# A nanobody against an Actinomycetes helix-turn-helix domain-containing protein

Target sequence: MSSTQGDPGRRFLTLPDVAEILATSVAQVRALVQAGELRYIQIGGRQQYRIEAVELEKYIARMYAEADAKSGSRSSPADGAR

Starting nanobody, numbered sequentially along the chain: QVQLVETGGGLVQAGGSLRLSCVASGGTFRIIAMGWFRQAPGKERDFVAGIDWLEDITYYQDSVKGRFTISRDNAKNTVYLQMNSLKPEDTAVYYCKAYLRLLSGGFVIEEVWGRGTLVTVSS

A model of the two together, with the target as the first chain:
Amino acid sequence: MSSTQGDPGRRFLTLPDVAEILATSVAQVRALVQAGELRYIQIGGRQQYRIEAVELEKYIARMYAEADAKSGSRSSPADGAR
Amino acid sequence: QVQLVETGGGLVQAGGSLRLSCVASGGTFRIIAMGWFRQAPGKERDFVAGIDWLEDITYYQDSVKGRFTISRDNAKNTVYLQMNSLKPEDTAVYYCKAYLRLLSGGFVIEEVWGRGTLVTVSS
Repeated sequence: MSSTQGDPGRRFLTLPDVAEILATSVAQVRALVQAGELRYIQIGGRQQYRIEAVELEKYIARMYAEADAKSGSRSSPADGAR
Repeated sequence: QVQLVETGGGLVQAGGSLRLSCVASGGTFRIIAMGWFRQAPGKERDFVAGIDWLEDITYYQDSVKGRFTISRDNAKNTVYLQMNSLKPEDTAVYYCKAYLRLLSGGFVIEEVWGRGTLVTVSS
């Protein structure tokens, strides 16, 4: 049974729930699942994905840590080329 | 209301070491990531080191790799920065930053900054 919203008491989220939390499309969330960026389980048939809330927290933590590392000091060109 | 408080800054000779600490407190939250930034006079605030709190994965600016080590103590809500082989170029105000999951309802992540601690490395 899919969740209709990101209820804080729910342990499992649907792809639309995750898309709402991340402010992105369901298609993008499906791509993350298929790329292995978000751990998931399947319920019943194929494409009935569920994502545990803790797995979403792990993804967000990784994304913030990586974003900060990438947006650190923009390297000057070469220090001698200034 | 969540606060980050840095300690451990000070004056040190080149080649020396310092250990910075940053404690997160005040409120009901779960830490998901923390990091250190620094700002030298007249420059932009730059990333130094970060840690993915949940999976304990660390990140470093190239200029500090091998000299600085970020670590955490989950029981104390504390991130550390061990700074070895310090150079005058490391002189800056060091800021702690955290991403916190607020446990008040909804899936809410808050970004919080500390007030900073001054590190001065003399030649």

All structures and binding outcomes here were predicted from modelled interfaces, not measured.

## CDR loops along the target helix

The first variant combined D52Y, Y99N and G106D. Binder D52 had rested on target A61, Y99 had contacted target Y64 and hydrogen-bonded to D68, and G106 had grazed target P8. Taken as a set, the mutations appeared to disfavor predicted binding, and the starting design remained the parent sequence. Y52 lay against target R62 and A65, N99 kept only Y64, and D106 had no stable partner. The larger ring at 52 may have displaced CDR2, since binder Y59 lost target E66 and A69, though it gained a hydrogen bond to D68.

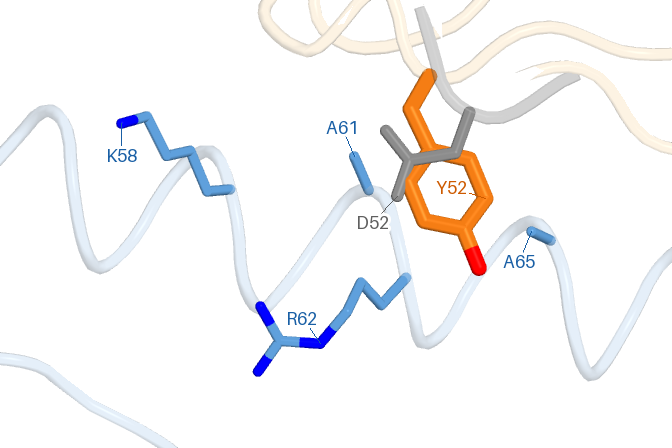
D52Y near target A61, R62 and A65, with the old side chain gray, the new one orange and target residues blue. The close-ups each come from a single predicted structure, whose polar contacts are dashed; the discussion ignores those that don't recur across predictions.

R101E and F107W changed two CDR3 residues: R101 had formed a salt bridge with target E57, and F107 had covered target I21, L56, E57 and I60. The pair weakened the predicted interaction and was dropped. No reliable pose emerged. Placing a glutamate opposite target E57 probably turned attraction into repulsion.

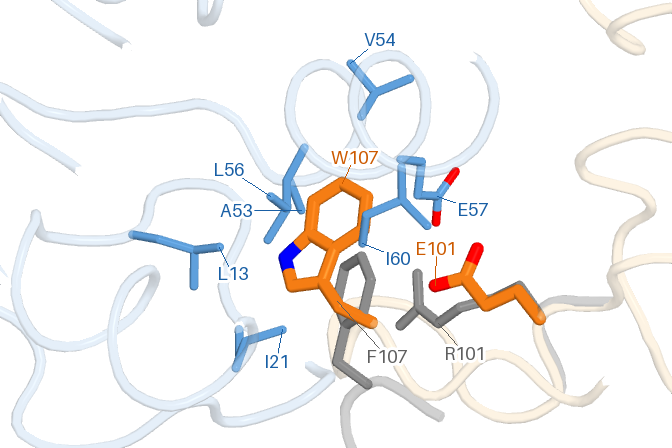
F107W and R101E laid onto the parent's pose, near target I21, L56, E57 and I60.

I32W and L54R replaced binder residues lying against target A61 and against E57 and K58, respectively. Given both, the variant was expected to roughly equal the parent sequence in binding, and it was not adopted. W32 contacted target E57, K58 and A61 and hydrogen-bonded to E57, but R54 sat near the like-charged target R62. Gain and penalty may have cancelled.

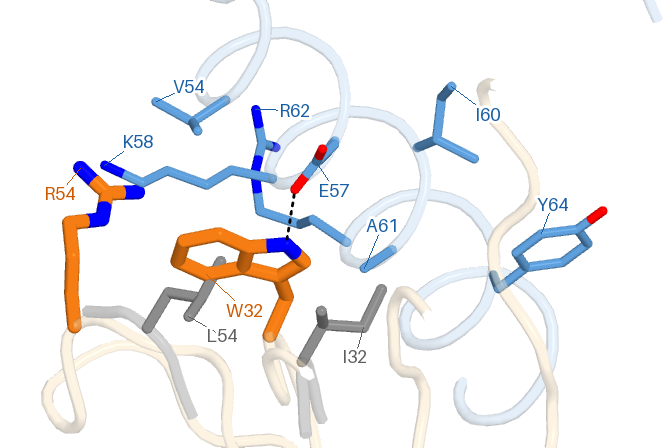
I32W and L54R near target E57, K58, A61 and R62.

R30S and E55N neutralized two binder charges. R30 had paired with target E57, and E55 had leaned on target K58. The mutations were expected to improve binding, and this variant became the parent sequence. S30 only brushed E57, while N55 hydrogen-bonded to the K58 backbone. In the shifted pose, binder D52 bonded to the target R62 backbone and L54 reached A61. Closer seating of CDR2 plausibly outweighed the lost salt bridge.

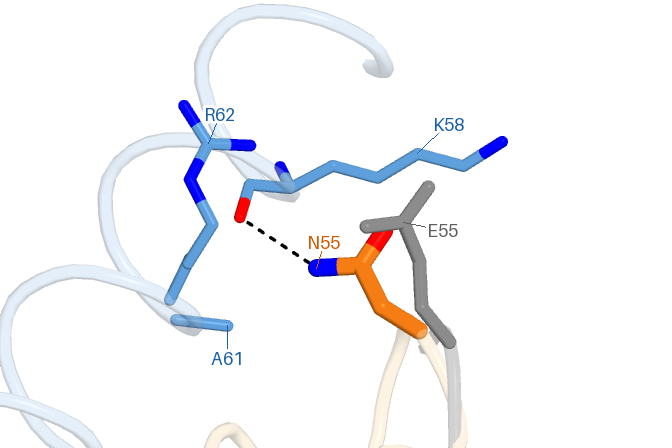
E55N beside target K58, A61 and R62.

## CDR3 and the hydrophobic patch

G105L and F107W came next. Binder G105 had no stable partner, and F107 now touched target I21, E57 and I60. Predicted binding moved upward, and both mutations were carried forward. L105 still made no lasting contact, but W107 added target A53 and L56. Binder I32 and I109 gained target I60, and S30 hydrogen-bonded to E57. The broad indole probably filled this largely nonpolar patch better, although an effect of L105 on loop shape could not be excluded.

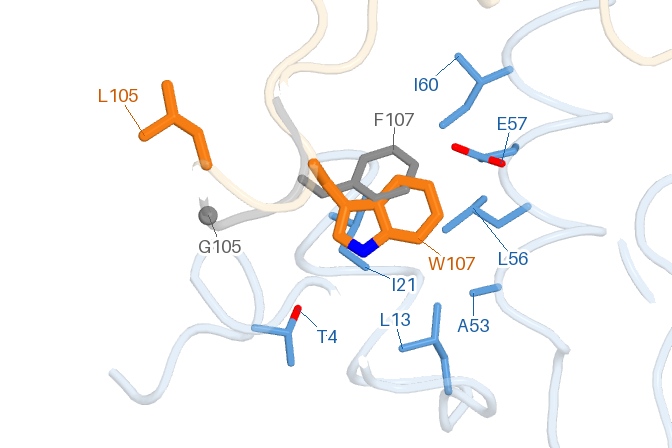
F107W and G105L, with the old binder laid onto the new pose, near target I21, A53, L56 and I60.

Y59P and W107L removed two aromatic rings, Y59 from target A65, E66 and A69, and W107 from the patch around target I21 and I60. Together they appeared to disfavor predicted binding strongly, so the parent sequence stood. The model found no dependable pose. Leucine offers less surface than tryptophan, and proline may have distorted the binder's strand.

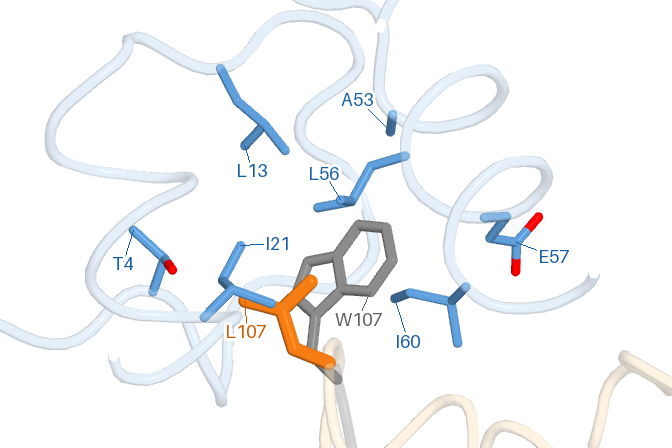
W107L laid onto the parent's pose, near target I21, A53, L56 and I60.

Y99R replaced the binder's contact with target Y64 and D68, while W107F restored the original ring at the hydrophobic patch. The main finding was a much weaker predicted interaction, and neither was kept. R99 retained Y64 and formed a salt bridge with D68. F107 lost target A53, and binder I32 and I109 lost I60. The new charge pair apparently could not compensate for looser packing.

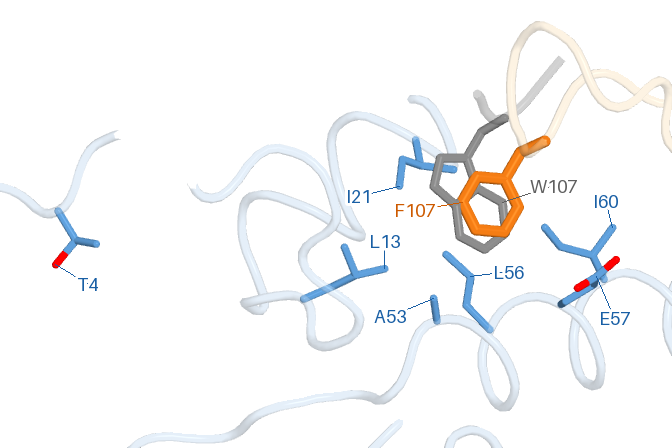
W107F against target I21, A53, L56 and I60.

## CDR2 and its neighbors

N55D altered the binder residue bonded to the target K58 backbone, and Y59F trimmed the ring lying on target A65, E66 and A69. Given these mutations, the variant was expected to fall short of the parent sequence in binding and was set aside. F59 kept all three contacts, and D55 formed salt bridges with target K58 and R62. However, the backbone hydrogen bonds from binder positions 52 and 55 both disappeared, and they may have mattered more than exposed charge pairs.

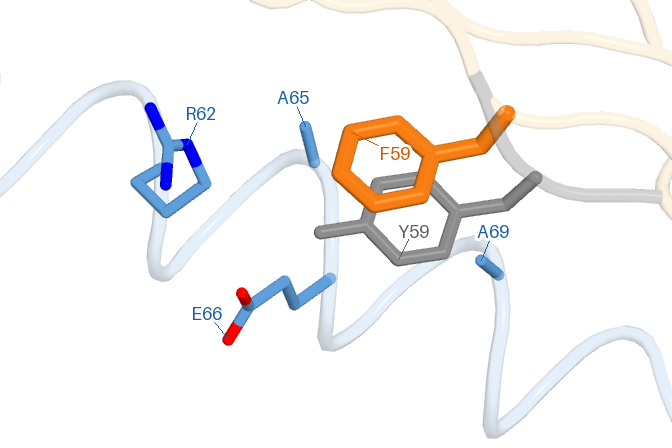
Y59F beside target A65, E66 and A69.

D52Y returned alongside L105R. Binder D52 had touched target A61 and bonded to the R62 backbone, while L105 had no regular partner. The pair was expected to weaken binding greatly and was discarded. With no trustworthy pose, the cause was uncertain, but tyrosine may have been too bulky so near the helix.

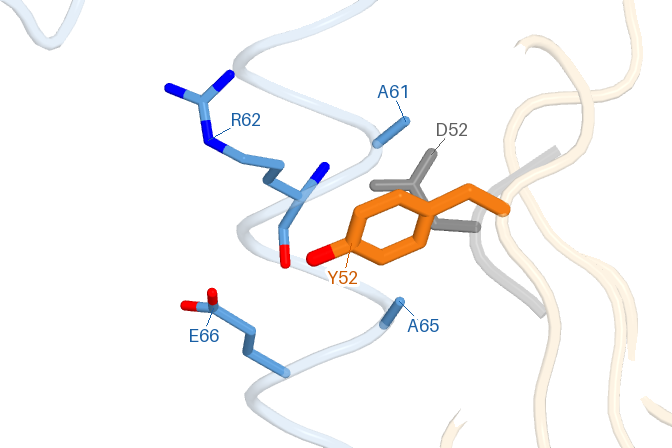
D52Y laid onto the parent's pose, near target A61, R62 and A65.

Y59N, Y99G and I109F changed the binder's contacts with target A65, E66 and A69, with Y64 and D68, and with I60 and Y64, respectively. Predicted binding went sharply downward, leaving the parent sequence in place. N59 lost its hold and G99 scarcely reached Y64, while F109 kept both partners. Binder E111 settled against target Y64, near the like-charged D68. Stripping two rings probably left too little surface against the helix.

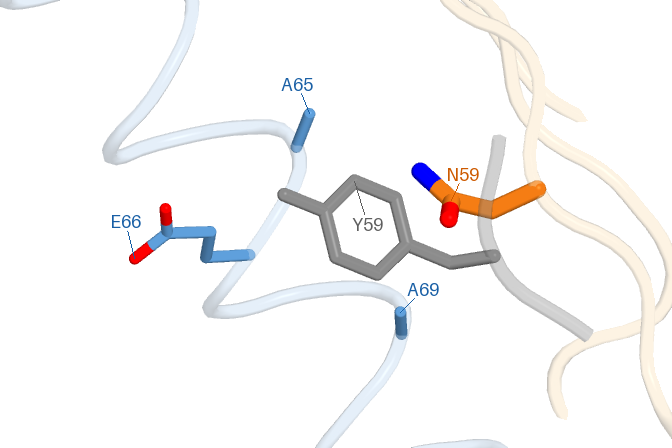
Y59N near target A65, E66 and A69.

## Charge pairs and the CDR3 tip

K97E, R101P and G106D replaced the binder's salt-bridge partners for target D68 and E57, plus the glycine grazing target P8. As a group they appeared to disfavor predicted binding heavily and were dropped. No convincing pose was obtained. Removing both positive charges and adding two negative ones likely suited this acidic stretch poorly.

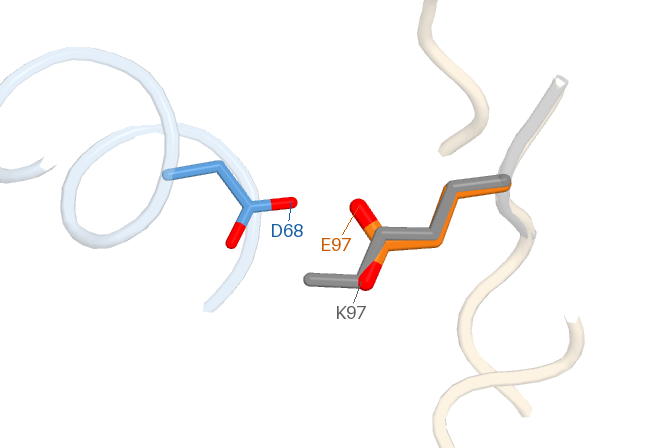
K97E laid onto the parent's pose, opposite target D68.

R101K swapped the positive residue paired with target E57, and L105P changed a binder residue with no stable contact. These left the predicted interaction about where it was, and the parent sequence was retained. K101 preserved the salt bridge and P105 brushed target P8, though a few contacts elsewhere lapsed. This suggested that charge mattered more than exact shape at 101, and that leucine was dispensable at 105.

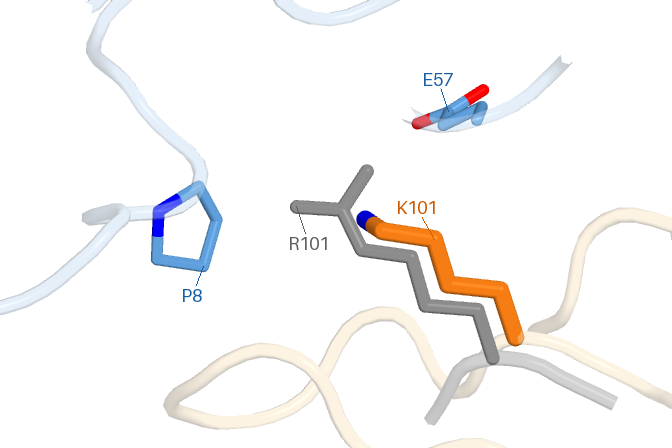
R101K near target E57 and P8.

## Packing along the helix face

Y59I and G106Q replaced the binder ring on target A65, E66 and A69 and the glycine near target P8. Given both, the variant was expected to bind far less well than the parent sequence, which stayed. I59 lost E66, Q106 found no lasting partner, and binder S30 and I32 lost target E57. A branched side chain may have covered the helix less well than a flat ring.

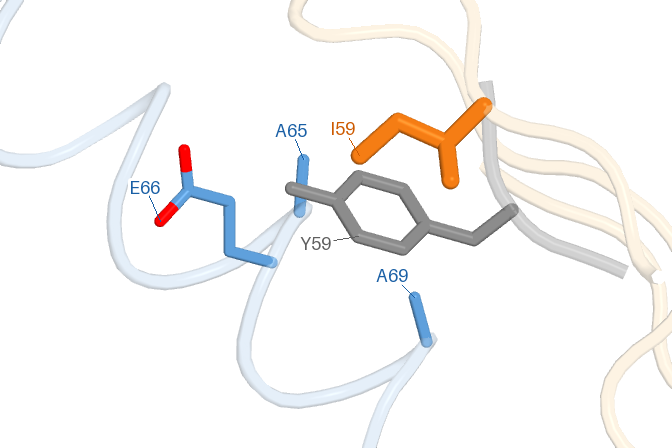
Y59I beside target A65, E66 and A69.

A33I, L54Y and L105Q followed. Binder A33 had grazed target A65, L54 had rested on target E57, K58 and A61, and L105 had no steady partner. The trio was expected to weaken binding substantially and was not kept. No pose was reliable, so crowding by the larger residues at 33 and 54 was only a possibility.

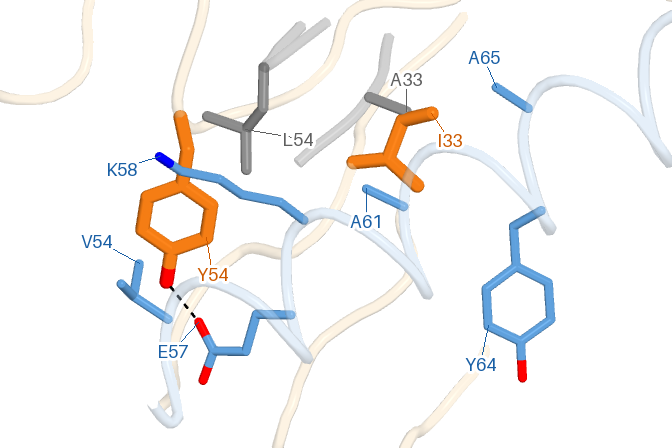
L54Y and A33I near target E57, K58, A61 and A65.

D52P, G106T and W107Y altered the binder's contacts with target A61 and R62, with P8, and with the hydrophobic patch. Predicted binding fell steeply, and the parent sequence remained. P52 touched target A61, R62 and A65 but lacked the hydrogen bond, T106 had no stable contact, and Y107 only skimmed E57 and I60. Losing both the backbone bond and most of the patch probably explained the drop.

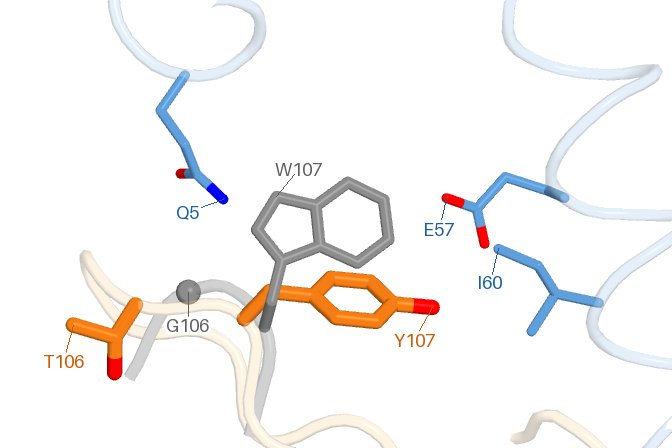
W107Y and G106T, with the old binder laid onto the new pose, near target E57 and I60.

N55L and W107F changed the binder amide bonded to the target K58 backbone and the indole spanning I21, A53, L56, E57 and I60. Taken together, they appeared to disfavor predicted binding markedly and were discarded. The pose was unresolved, but leucine's side chain cannot hydrogen-bond, and phenylalanine had covered less of the patch before.

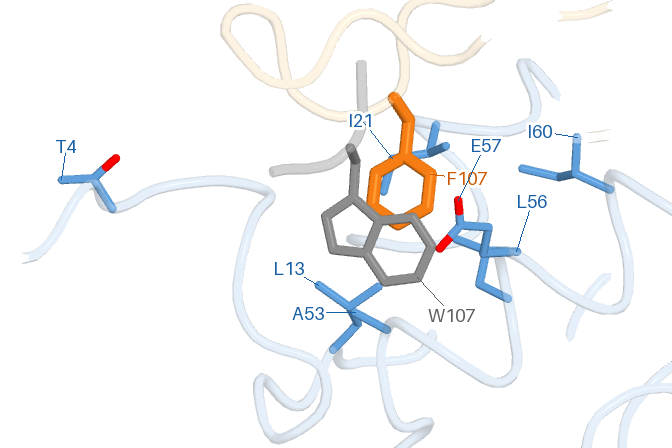
W107F near target I21, A53, L56 and I60.

Y59H and R101Q replaced the binder ring on target A65, E66 and A69 and the arginine paired with target E57. What stood out was a far weaker predicted interaction, so neither was adopted. The model gave no credible pose. Glutamine lacks the charge that lysine had preserved, and histidine is smaller and more polar than tyrosine, so either could have contributed.

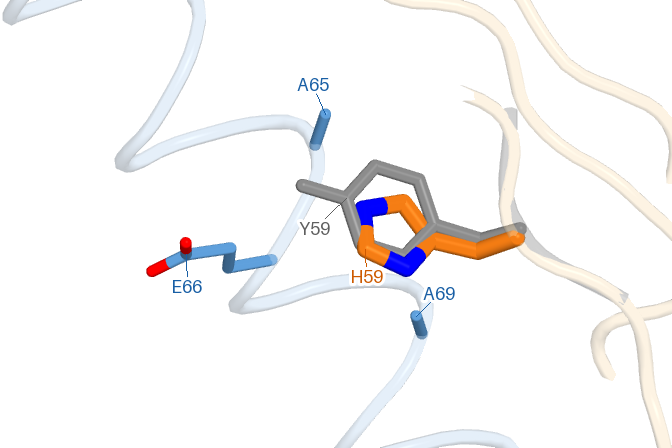
Y59H laid onto the parent's pose, near target A65, E66 and A69.

## Around target I60 and Y64

Y99V, G106F and I109F were combined. Binder Y99 had contacted target Y64 and bonded to D68, G106 had grazed target P8, and I109 had lain on target I60 and Y64. Given all three, the variant was expected to surpass the parent sequence in binding, and it took its place. V99 kept Y64, F106 reached target I21, and F109 held I60 and Y64. Binder E111 again met target Y64 near D68. Added nonpolar packing probably outweighed the hydrogen bonds lost from binder positions 99 and 30, though no mutation was isolated.

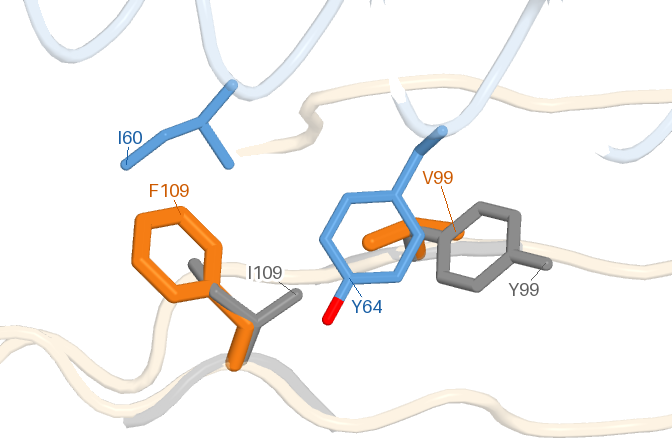
I109F and Y99V, with the old binder laid onto the new pose, beside target I60 and Y64.

I32T, D52G and F109W changed the binder's contacts with target E57 and A61, with A61 and the R62 backbone, and with I60 and Y64. They were expected to weaken binding greatly and were dropped. No dependable pose remained. Lost packing at 32, a missing hydrogen bond at 52 or excess bulk at 109 could each have been responsible.

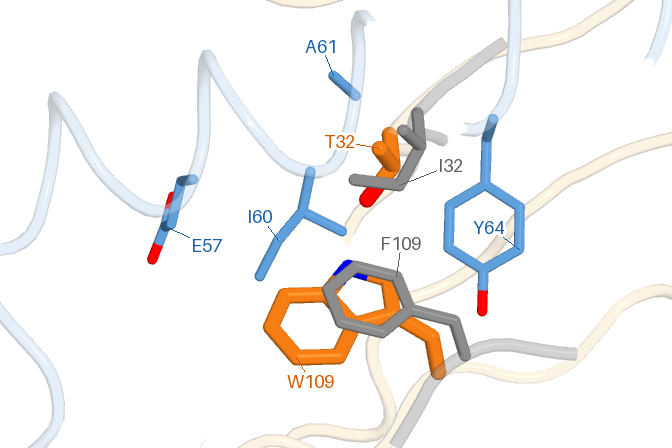
F109W and I32T near target E57, I60, A61 and Y64.

## What the target wants from a binder

The best design carried R30S, E55N, Y99V, G105L, G106F, W107 in place of F107, and I109F. It had a confidently modelled interface and was predicted to bind far better than the start.

Final sequence: QVQLVETGGGLVQAGGSLRLSCVASGGTFSIIAMGWFRQAPGKERDFVAGIDWLNDITYYQDSVKGRFTISRDNAKNTVYLQMNSLKPEDTAVYYCKAVLRLLSLFWVFEEVWGRGTLVTVSS

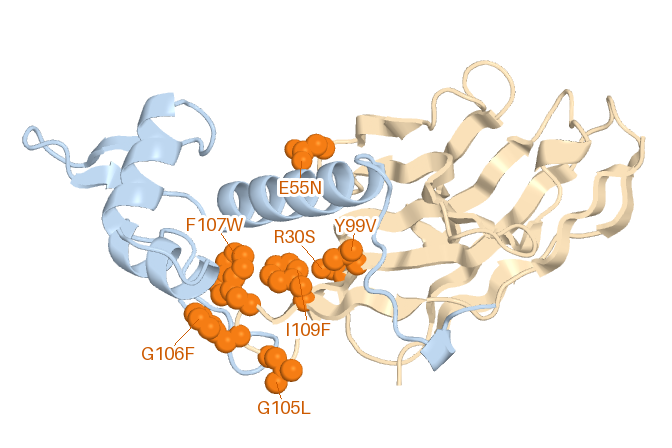
The final complex, with the target pale blue, the binder pale orange and side chains differing from the start as orange spheres.

The predictions favored broad nonpolar coverage of target I21, A53, L56, I60 and Y64, with tryptophan at binder position 107, phenylalanines at 106 and 109, and a compact valine at 99. Along the helix, they favored binder I32 and L54 against target A61, Y59 over A65, E66 and A69, and framework F37 and F47 against D68. Short polar side chains at 52 and 55 supplied hydrogen bonds to the target backbone. Positive residues at 97 and 101 matched target D68 and E57, and binder E44 paired with target R74.

The predictions disfavored variants that shrank W107, replaced D52 or Y59, or removed the positive charges in CDR3 facing E57 and D68. Extra salt bridges did not make up for lost packing or backbone bonds. Because every variant carried several mutations, these preferences remained inferences about individual positions.